Side-chain replacements in a nanobody modelled against a Thiothrix HPt domain-containing protein

The target was an HPt domain-containing protein from Thiothrix.

Target sequence, possibly one domain of the protein: MTAHSPINATTYAELQEIMADEFAEIIDFFITDTESSLKLLQHCVDTQDSAQVGTICHKLKSSSKIIGAFELAEFTRLLEDYKDHQNQTAAALHISQMREEFSRVLTWLKQQPAIA

Starting nanobody, numbered sequentially along the chain: QVQLQESGGGLVQAGGSLRLSCTTSGRTDDINLMSWFRQAPGEEREFVGAIIIEPGKTYYADSVKGRFTISRDNAKNTFYLQMNSLKTEDTAVYYCAALEPEYDDGEPVVNVYWGQGTQVTVSS

Predicted structure:
């Protein structure tokens, strides 16, 4: 765990190639959208809105994979299962895992030349 | 394996409109991003615009903002580039490209696919 990057470098580089001059804007959107989504996810779990948890997680899983944040995508996939089992203890764990991993992703992104 | 095919290119007068299509063969639900590029003779390939499939957010190069629009059909296998107010400087071969990140057993991988291109010629 301690030796691996929160971002898959090959995927990140391919995204940079594809987005060209718009790369910084897609990363900025990812950051802002994920921050908003994590707050909404907490609210939806607290109010047991399992359908909306599923919808938000589906989006976040996709956006995390695009930038190469595959560990964040995996924790998001685990929270997505809340739509099926509604286990409050598991959801709390997975939101905590997502917040921690997103923090690692943010730290990594701030250290990249194209973003900093 | 995914293949991309562009269509809809042709000759049009300046100020006119044209719609390009990018159709995926061998449908895949894992394509996450589609981009349009163009290349004029003797020039480097230039980014035109992109769409992130979820949530459908679009991005455009400054040279085409307000004139070009990217969209997709409901079946999610065809992407469009609507080009309005065309200029002679828009003359180029237009390419679509797709990014497909996957989690394969053991390692993440990313696939990038390119189309063959379609010619757009804008006459004065």
């Amino acid at each position: 765990m301690t030796a691996h990057s929160p971002i898959n470098a090959t995927t990140y580089a391919e995204l940079q190639e594809i987005m060209a001059d718009e790369f910084a804007e897609i990363i900025d959107f990812f950051i802002t959208d994920t921050e908003s989504s994590l707050k909404l996810l907490q609210h939806c779990v607290d109010t047991q809105d399992s359908a909306q948890v599923g919808t938000i997680c589906h989006k976040l899983k996709s956006s995390s994979k695009i930038i190469g944040a595959f560990e964040l995508a995996e924790f998001t996939r685990l929270l997505e299962d809340y739509k099926d089992h509604q286990n409050q203890t598991a959801a709390a764990l997975h939101i905590s895992q997502m917040r921690e991993e997103f923090s690692r992703v943010l730290t990594w992104l701030k250290q990249q030349p194209a973003i900093a | 394996q995914v293949q991309l095919q562009e269509s809809g290119g042709g000759l049009v007068q300046a100020g006119g409109s044209l719609r390009l299509s990018c159709t995926t063969s061998g449908r895949t639900d894992d394509i996450n991003l589609m981009s349009w590029f163009r290349q004029a003779p003797g020039e480097e390939r230039e980014f035109v615009g992109a769409i992130i499939i979820e949530p459908g957010k679009t991005y455009y190069a400054d040279s085409v903002k307000g004139r070009f629009t990217i969209s997709r059909d409901n079946a999610k296998n065809t992407f469009y580039l609507q080009m309005n107010s065309l200029k002679t400087e828009d003359t180029a071969v237009y390419y679509c490209a797709a990014l497909e990140p996957e989690y394969d057993d053991g390692e993440p991988v990313v696939n990038v696919y390119w189309g063959q291109g379609t010619q757009v010629t804008v006459s004065s």

All structures and binding outcomes described here were computed predictions, and none was measured.

Step 1 changed binder asparagine 111 to lysine in CDR3, and predicted affinity decreased sharply. Neither side chain made steady contact with the target. Nearby, binder Val110 lost target Thr10 while binder Val112 gained target Ile18, but these small shifts did not explain so large a loss. The starting design remained the incumbent, the best design so far and the basis for the next replacement.

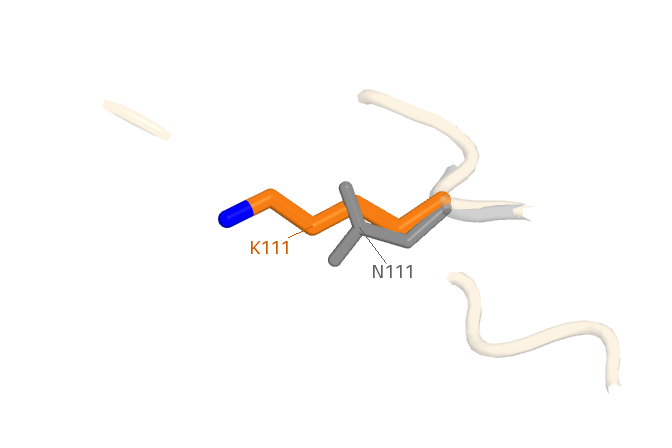
Binder asparagine 111 to lysine, with the old side chain gray and the new one orange; target residues, blue in close-ups, are too distant to be drawn here. Each close-up shows one of several predicted models, with close polar atoms joined by dashes; the description keeps to bonds found in a majority of the models.

Step 2, glutamate 54 to asparagine in CDR2, left predicted affinity about the same. The glutamate had rested against target His58 and Ser62, whereas the shorter, neutral amide met target Lys59. Binder Tyr103 also gained a hydrogen bond to the backbone of target Phe70. The negative charge appeared dispensable, but the replacement was not kept.

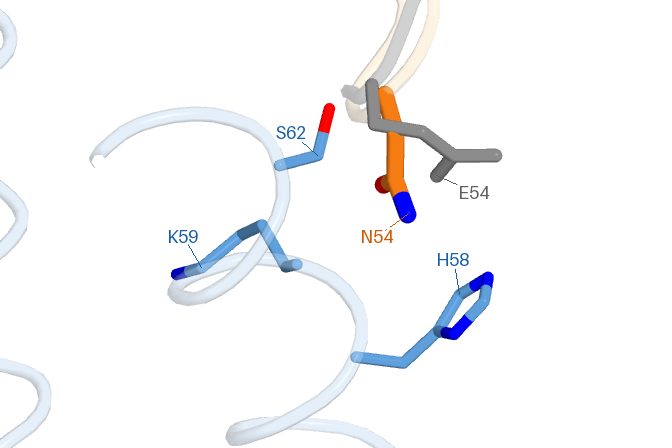
Binder glutamate 54 to asparagine, with target His58, Lys59 and Ser62.

In step 3, alanine 50 to leucine in CDR2 scored far below the incumbent. The alanine methyl group had lain against target Met19, and with leucine the complex could not be modelled with confidence. A plausible inference was that the space beside the methionine could not hold a larger, branched side chain.

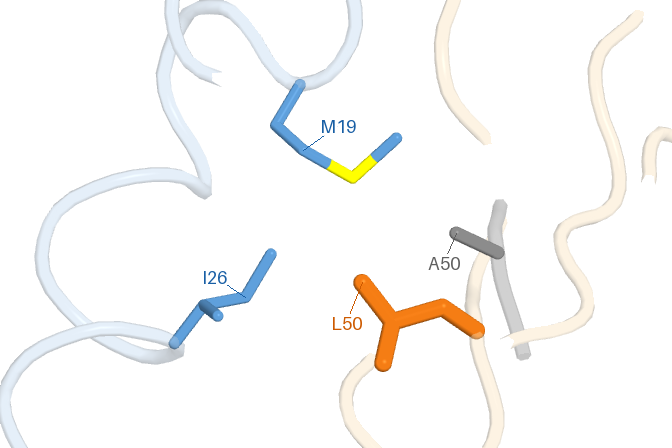
Binder alanine 50 to leucine, with target Met19 and Ile26.

Step 4 combined serine 35 to glutamate in CDR1 with proline 108 to asparagine in CDR3, and was greatly inferior by the score. The serine had only grazed target Ile18, while the proline ring had sat against target Asn8 and Phe70. No reliable binding arrangement emerged for the variant, and the effects of the two replacements could not be separated.

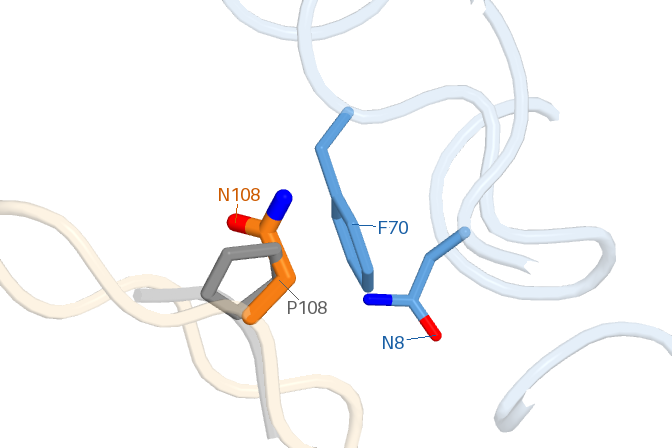
Binder proline 108 to asparagine, with target Asn8 and Phe70.

With isoleucine 52 to arginine in CDR2, step 5 produced a large decrease in predicted affinity. Arginine preserved the isoleucine's contact with target Ile26 and reached target Ser63, forming a hydrogen bond. That bond probably did not repay the cost of drawing a long, charged side chain out of water and into a largely nonpolar site.

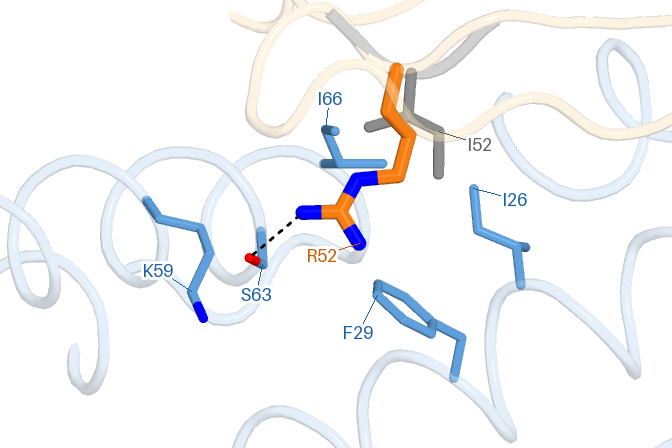
Binder isoleucine 52 to arginine, with target Ile26, Phe29, Lys59, Ser63 and Ile66.

Step 6 changed leucine 99 to phenylalanine in CDR3, and predicted affinity increased. Leucine had packed against target Leu15; the aromatic ring kept that contact and extended to target Glu14 and Ile66. Binder Glu54 meanwhile traded target Ser62 for Lys59. The broader ring seemed to fill the space between target helices more completely, and this design became the incumbent.

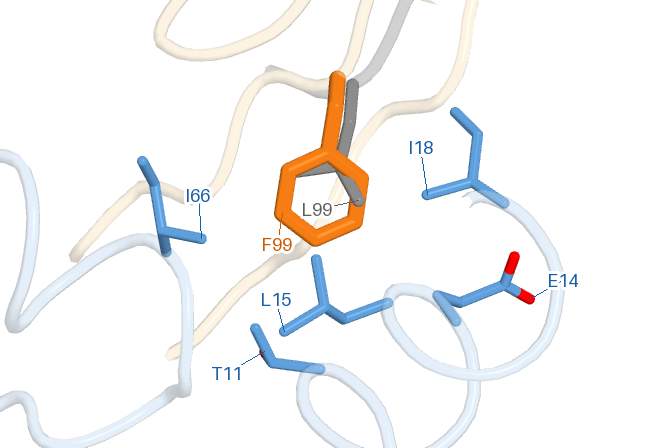
Binder leucine 99 to phenylalanine, with target Glu14, Leu15, Ile18 and Ile66.

Step 7 paired lysine 57 to glutamine in CDR2 with phenylalanine 99 to leucine, and scored far below the incumbent. Glutamine lay against target Phe29, as lysine had. Leucine touched target Glu14, Leu15 and Ile18 but fell short of Ile66. Giving up the ring presumably contributed, given step 6, although removing the lysine's charge may also have mattered.

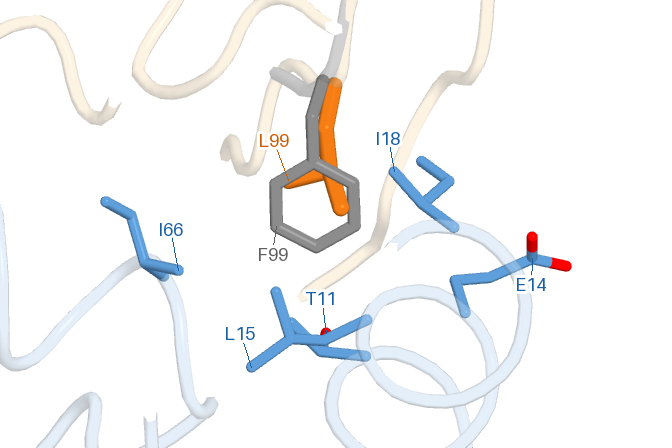
Binder phenylalanine 99 to leucine, with target Glu14, Leu15, Ile18 and Ile66.

In step 8, lysine 57 to methionine alone decreased predicted affinity steeply. Both side chains contacted target Phe29. Binder Phe47 lost target Ile18, while CDR2 gained contacts with target Lys59, Ser62 and Ile66. A nonpolar chain would ordinarily suit an aromatic neighbour, and the contacts offered no clear explanation.

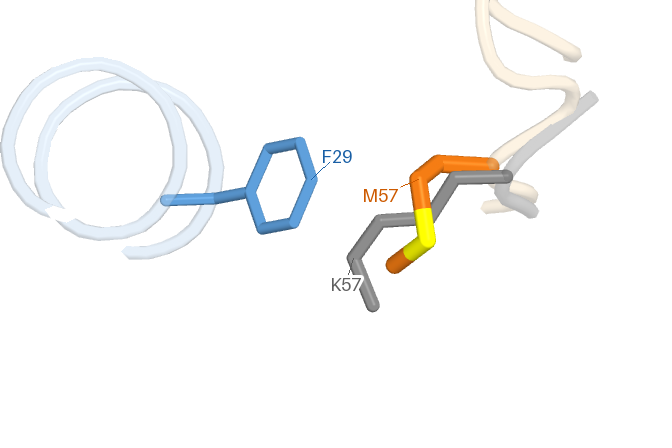
Binder lysine 57 to methionine, with target Phe29.

Step 9 introduced proline 101 to alanine and glutamate 102 to aspartate, both in CDR3, and was superior by the score. Proline had pressed against target Lys65 and Phe70, whereas alanine only brushed the surface. The glutamate had scarcely reached target Phe70, but the shorter aspartate formed a salt bridge with target Lys65. Binder Tyr103 also gained contact with that lysine and a hydrogen bond to target Glu74, although binder Asn32 lost its hydrogen bond to target Ser62. Removing the rigid proline may have let the loop present its acidic group better, but neither replacement could be credited alone. Both joined Phe99 in the new incumbent.

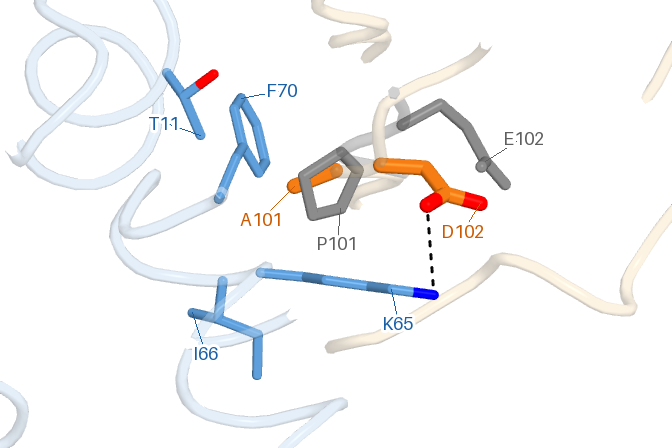
Binder proline 101 to alanine and glutamate 102 to aspartate, with target Thr11, Lys65, Ile66 and Phe70.

Phenylalanine 99 to leucine and valine 110 to proline, made together in CDR3 in step 10, greatly decreased predicted affinity. In the incumbent, the ring spanned target Glu14, Leu15, Ile18 and Ile66, of which leucine retained only Leu15. Valine had covered target Thr11 and Glu14, and proline made no lasting contact. Packing against the same target helix thus thinned at both positions, a likely source of the loss.

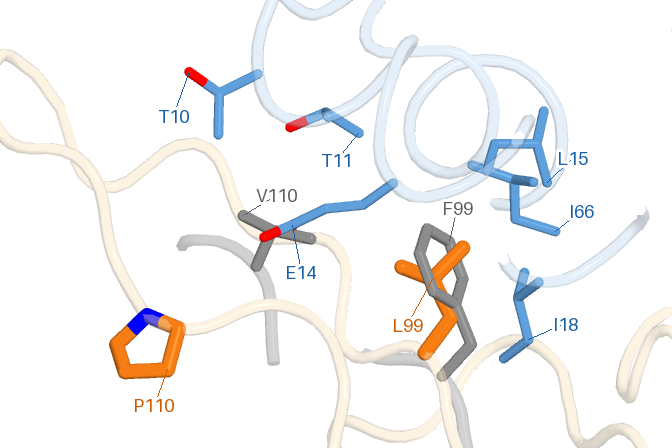
Binder phenylalanine 99 to leucine and valine 110 to proline, with target Thr11, Glu14, Leu15, Ile18 and Ile66.

Step 11, glutamate 54 to arginine in CDR2 with tyrosine 103 to proline in CDR3, was inferior by the score. Arginine kept the contacts with target His58 and Lys59 and added a hydrogen bond to the histidine. Proline gave up the tyrosine's hold on target Lys65, Phe70 and Glu74, and the salt bridge from binder Asp102 disappeared. The CDR3 losses offered a reasonable explanation, though the arginine's effect was not isolated.

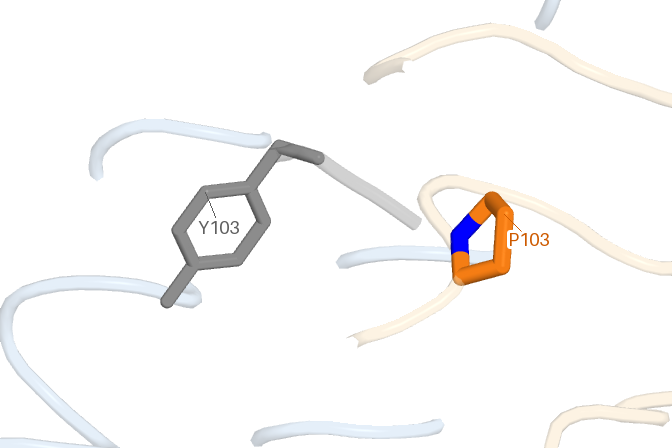
Binder tyrosine 103 to proline, with the old binder overlaid on the new pose and no target residue near enough to draw.

In step 12, tyrosine 103 to methionine scored about level with the incumbent, which was retained. Methionine stayed against target Phe70 but lacked the tyrosine's contacts with target Lys65 and Glu74, including the hydrogen bond. This suggested that nonpolar cover for the phenylalanine was sufficient, and that the hydrogen bond added little.

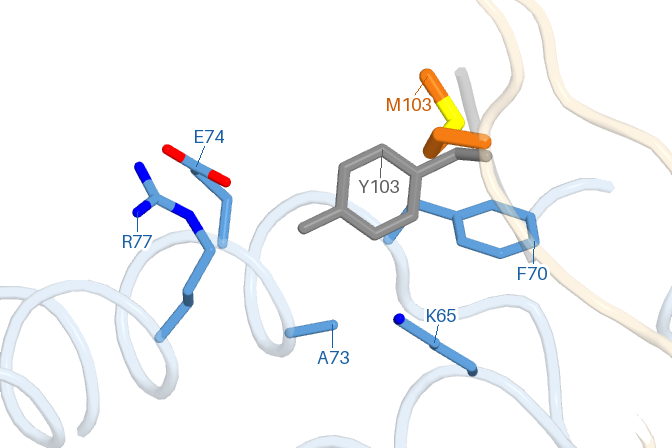
Binder tyrosine 103 to methionine, with target Lys65, Phe70 and Glu74.

Step 13 changed tyrosine 59 to leucine in CDR2, with little effect on predicted affinity. The tyrosine had stretched across target Met19, Glu22, Glu25 and Ile26, while leucine reached only Glu25 and Ile26. A close approach of like charges, binder Asp62 and target Glu22, also vanished, which may have offset the reduced packing. The incumbent stood.

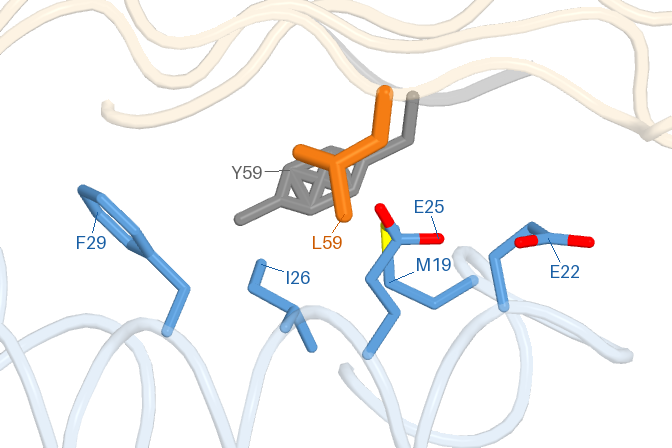
Binder tyrosine 59 to leucine, with target Met19, Glu22, Glu25 and Ile26.

Step 14 combined lysine 57 to arginine with alanine 101 to proline and scored below the incumbent. Arginine preserved both the positive charge and the contact with target Phe29. Proline regained target Lys65 and Phe70, but binder Asp102 lost its packing and salt bridge with that lysine. This fitted the idea that proline held the aspartate out of position, although the arginine may have shared responsibility.

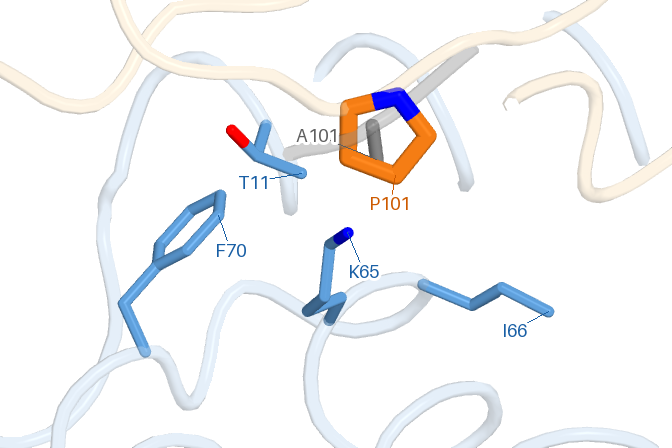
Binder alanine 101 to proline, with target Thr11, Lys65, Ile66 and Phe70.

After serine 35 to tryptophan in CDR1, in step 15, predicted affinity was essentially unchanged. Either side chain touched target Ile18. Binder Val112 gained target Glu14, but binder Leu33, Phe37 and Phe47 lost target Met19, Ile18 and Ala20, respectively. The bulky indole seemed to displace its neighbours' contacts without net benefit, and it was not carried forward.

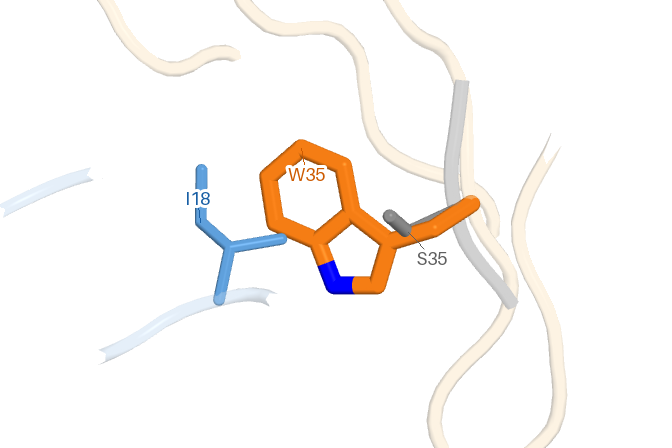
Binder serine 35 to tryptophan, with target Ile18.

Step 16 made two CDR2 replacements, proline 55 to serine and lysine 57 to leucine, and scored on a par with the incumbent, which stayed. Serine lost the proline's contacts with target Phe29 and Lys59, while leucine remained on Phe29. New contacts from binder Ile52 to target Ile66 and from binder Glu54 to target Ser62 may have compensated. In this setting, at least, position 57 did not require a positive charge.

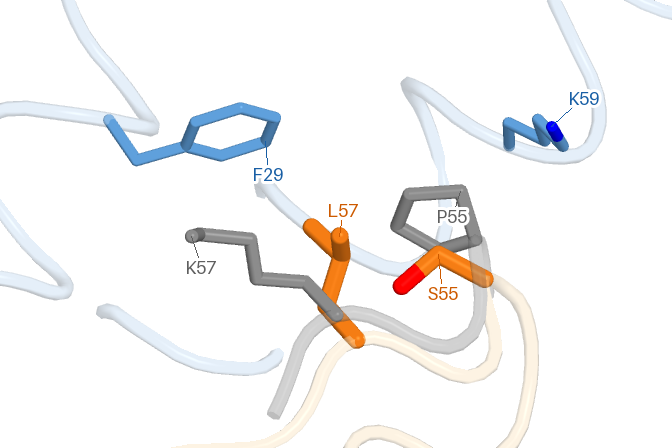
Binder proline 55 to serine and lysine 57 to leucine, with target Phe29 and Lys59.

Valine 110 to leucine in CDR3, step 17, was far inferior by the score. Leucine kept target Glu14 but lost Thr11. Farther away, binder Ser35, Phe47 and Ala50 parted from target Ile18, Ala20 and Met19, respectively, although binder Asn32 gained hydrogen bonds to target Ser62. The longer side chain may have shifted the binder away from that nonpolar patch.

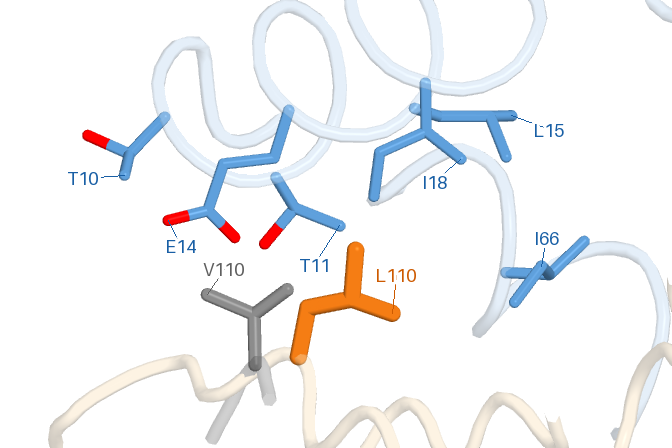
Binder valine 110 to leucine, with target Thr10, Thr11, Glu14 and Ile18.

Step 18, serine 35 to aspartate, left predicted affinity about where it had been. Aspartate maintained the contact with target Ile18; binder Trp114 lost that residue, and binder Val112 gained target Glu14. Position 35 had now tolerated both bulk and charge, hinting that the loss in step 4 came from removing binder Pro108, though the longer glutamate was never tested alone. The incumbent was unchanged.

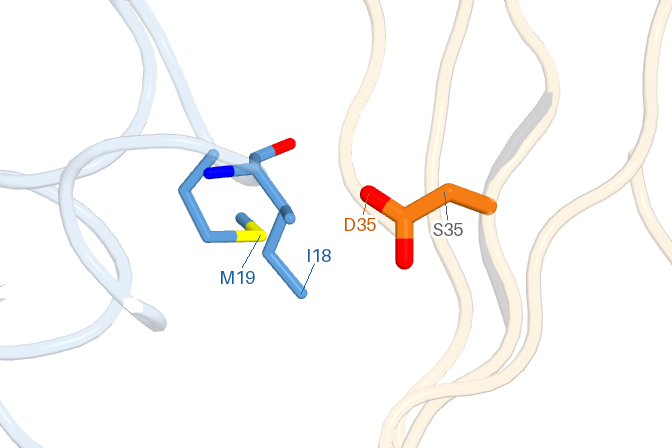
Binder serine 35 to aspartate, with target Ile18 and Met19.

Step 19 changed proline 55 to tyrosine in CDR2, and predicted affinity increased. Tyrosine kept the proline's contacts with target Phe29 and Lys59 and extended to target Asp33 and Ser63, hydrogen bonding to both and to the Lys59 backbone. Binder Glu54 shifted from target His58 to Ser62. A ring tipped with a hydroxyl probably suited this site because it could cover nonpolar surface while reaching the polar groups beyond. This design became the incumbent.

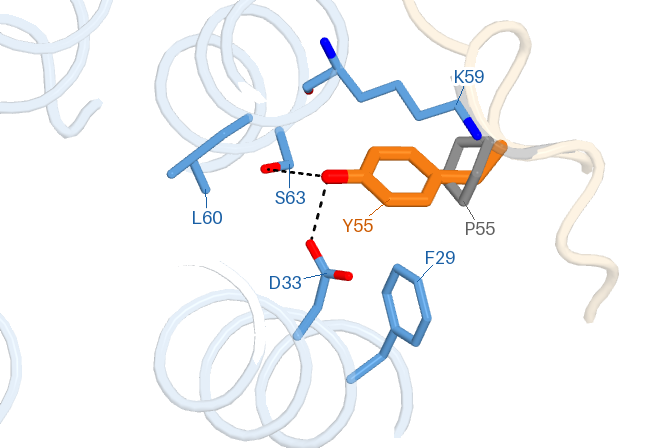
Binder proline 55 to tyrosine, with target Phe29, Asp33, Lys59, Leu60 and Ser63.

The step 19 design was the best overall, scoring far above the start with a confidently modelled interface. It carried proline 55 to tyrosine, leucine 99 to phenylalanine, proline 101 to alanine and glutamate 102 to aspartate.

Final sequence: QVQLQESGGGLVQAGGSLRLSCTTSGRTDDINLMSWFRQAPGEEREFVGAIIIEYGKTYYADSVKGRFTISRDNAKNTFYLQMNSLKTEDTAVYYCAAFEADYDDGEPVVNVYWGQGTQVTVSS

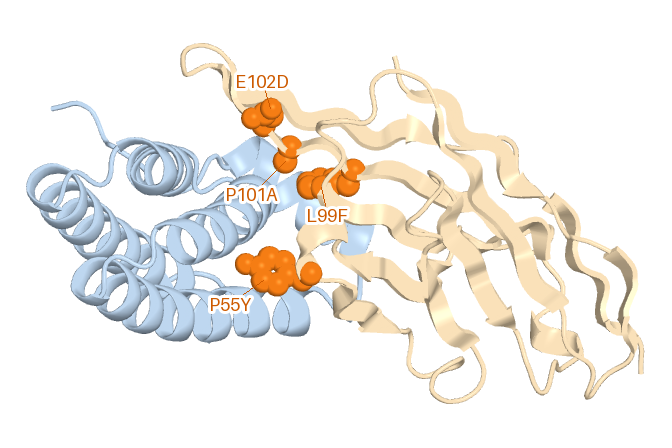
The whole final complex, with the target pale blue, the binder pale orange and side chains that differ from the start as orange spheres.

Overall, the predictions favored a binder that covered the target's nonpolar helical surface with closely fitted side chains. Binder Leu33, Phe37, Phe47, Ala50 and Trp114 gathered around target Ile18 and Met19, while binder Ile52 met target Ile26 and Phe29. Aromatic residues were preferred at two binder positions: phenylalanine at 99, between target Leu15 and Ile66, and tyrosine at 55, joining contact with target Phe29 to hydrogen bonds with Asp33 and Ser63. Binder Ala101 and Asp102 were favored as a pair, with a salt bridge to target Lys65, while either tyrosine or methionine at binder position 103 served against target Phe70.

The predictions disfavored enlarging binder Ala50 or Val110 to leucine, and placing arginine at 52, methionine at 57 or lysine at 111. Removing binder Pro108 and introducing proline at 101, 103 or 110 were also suspect, though tested only in pairs. Binder positions 35, 54 and 59 accepted the single replacements tried without predicted gain. An added hydrogen bond was not enough by itself to increase predicted affinity, and appeared to help only where the whole side chain suited its surroundings.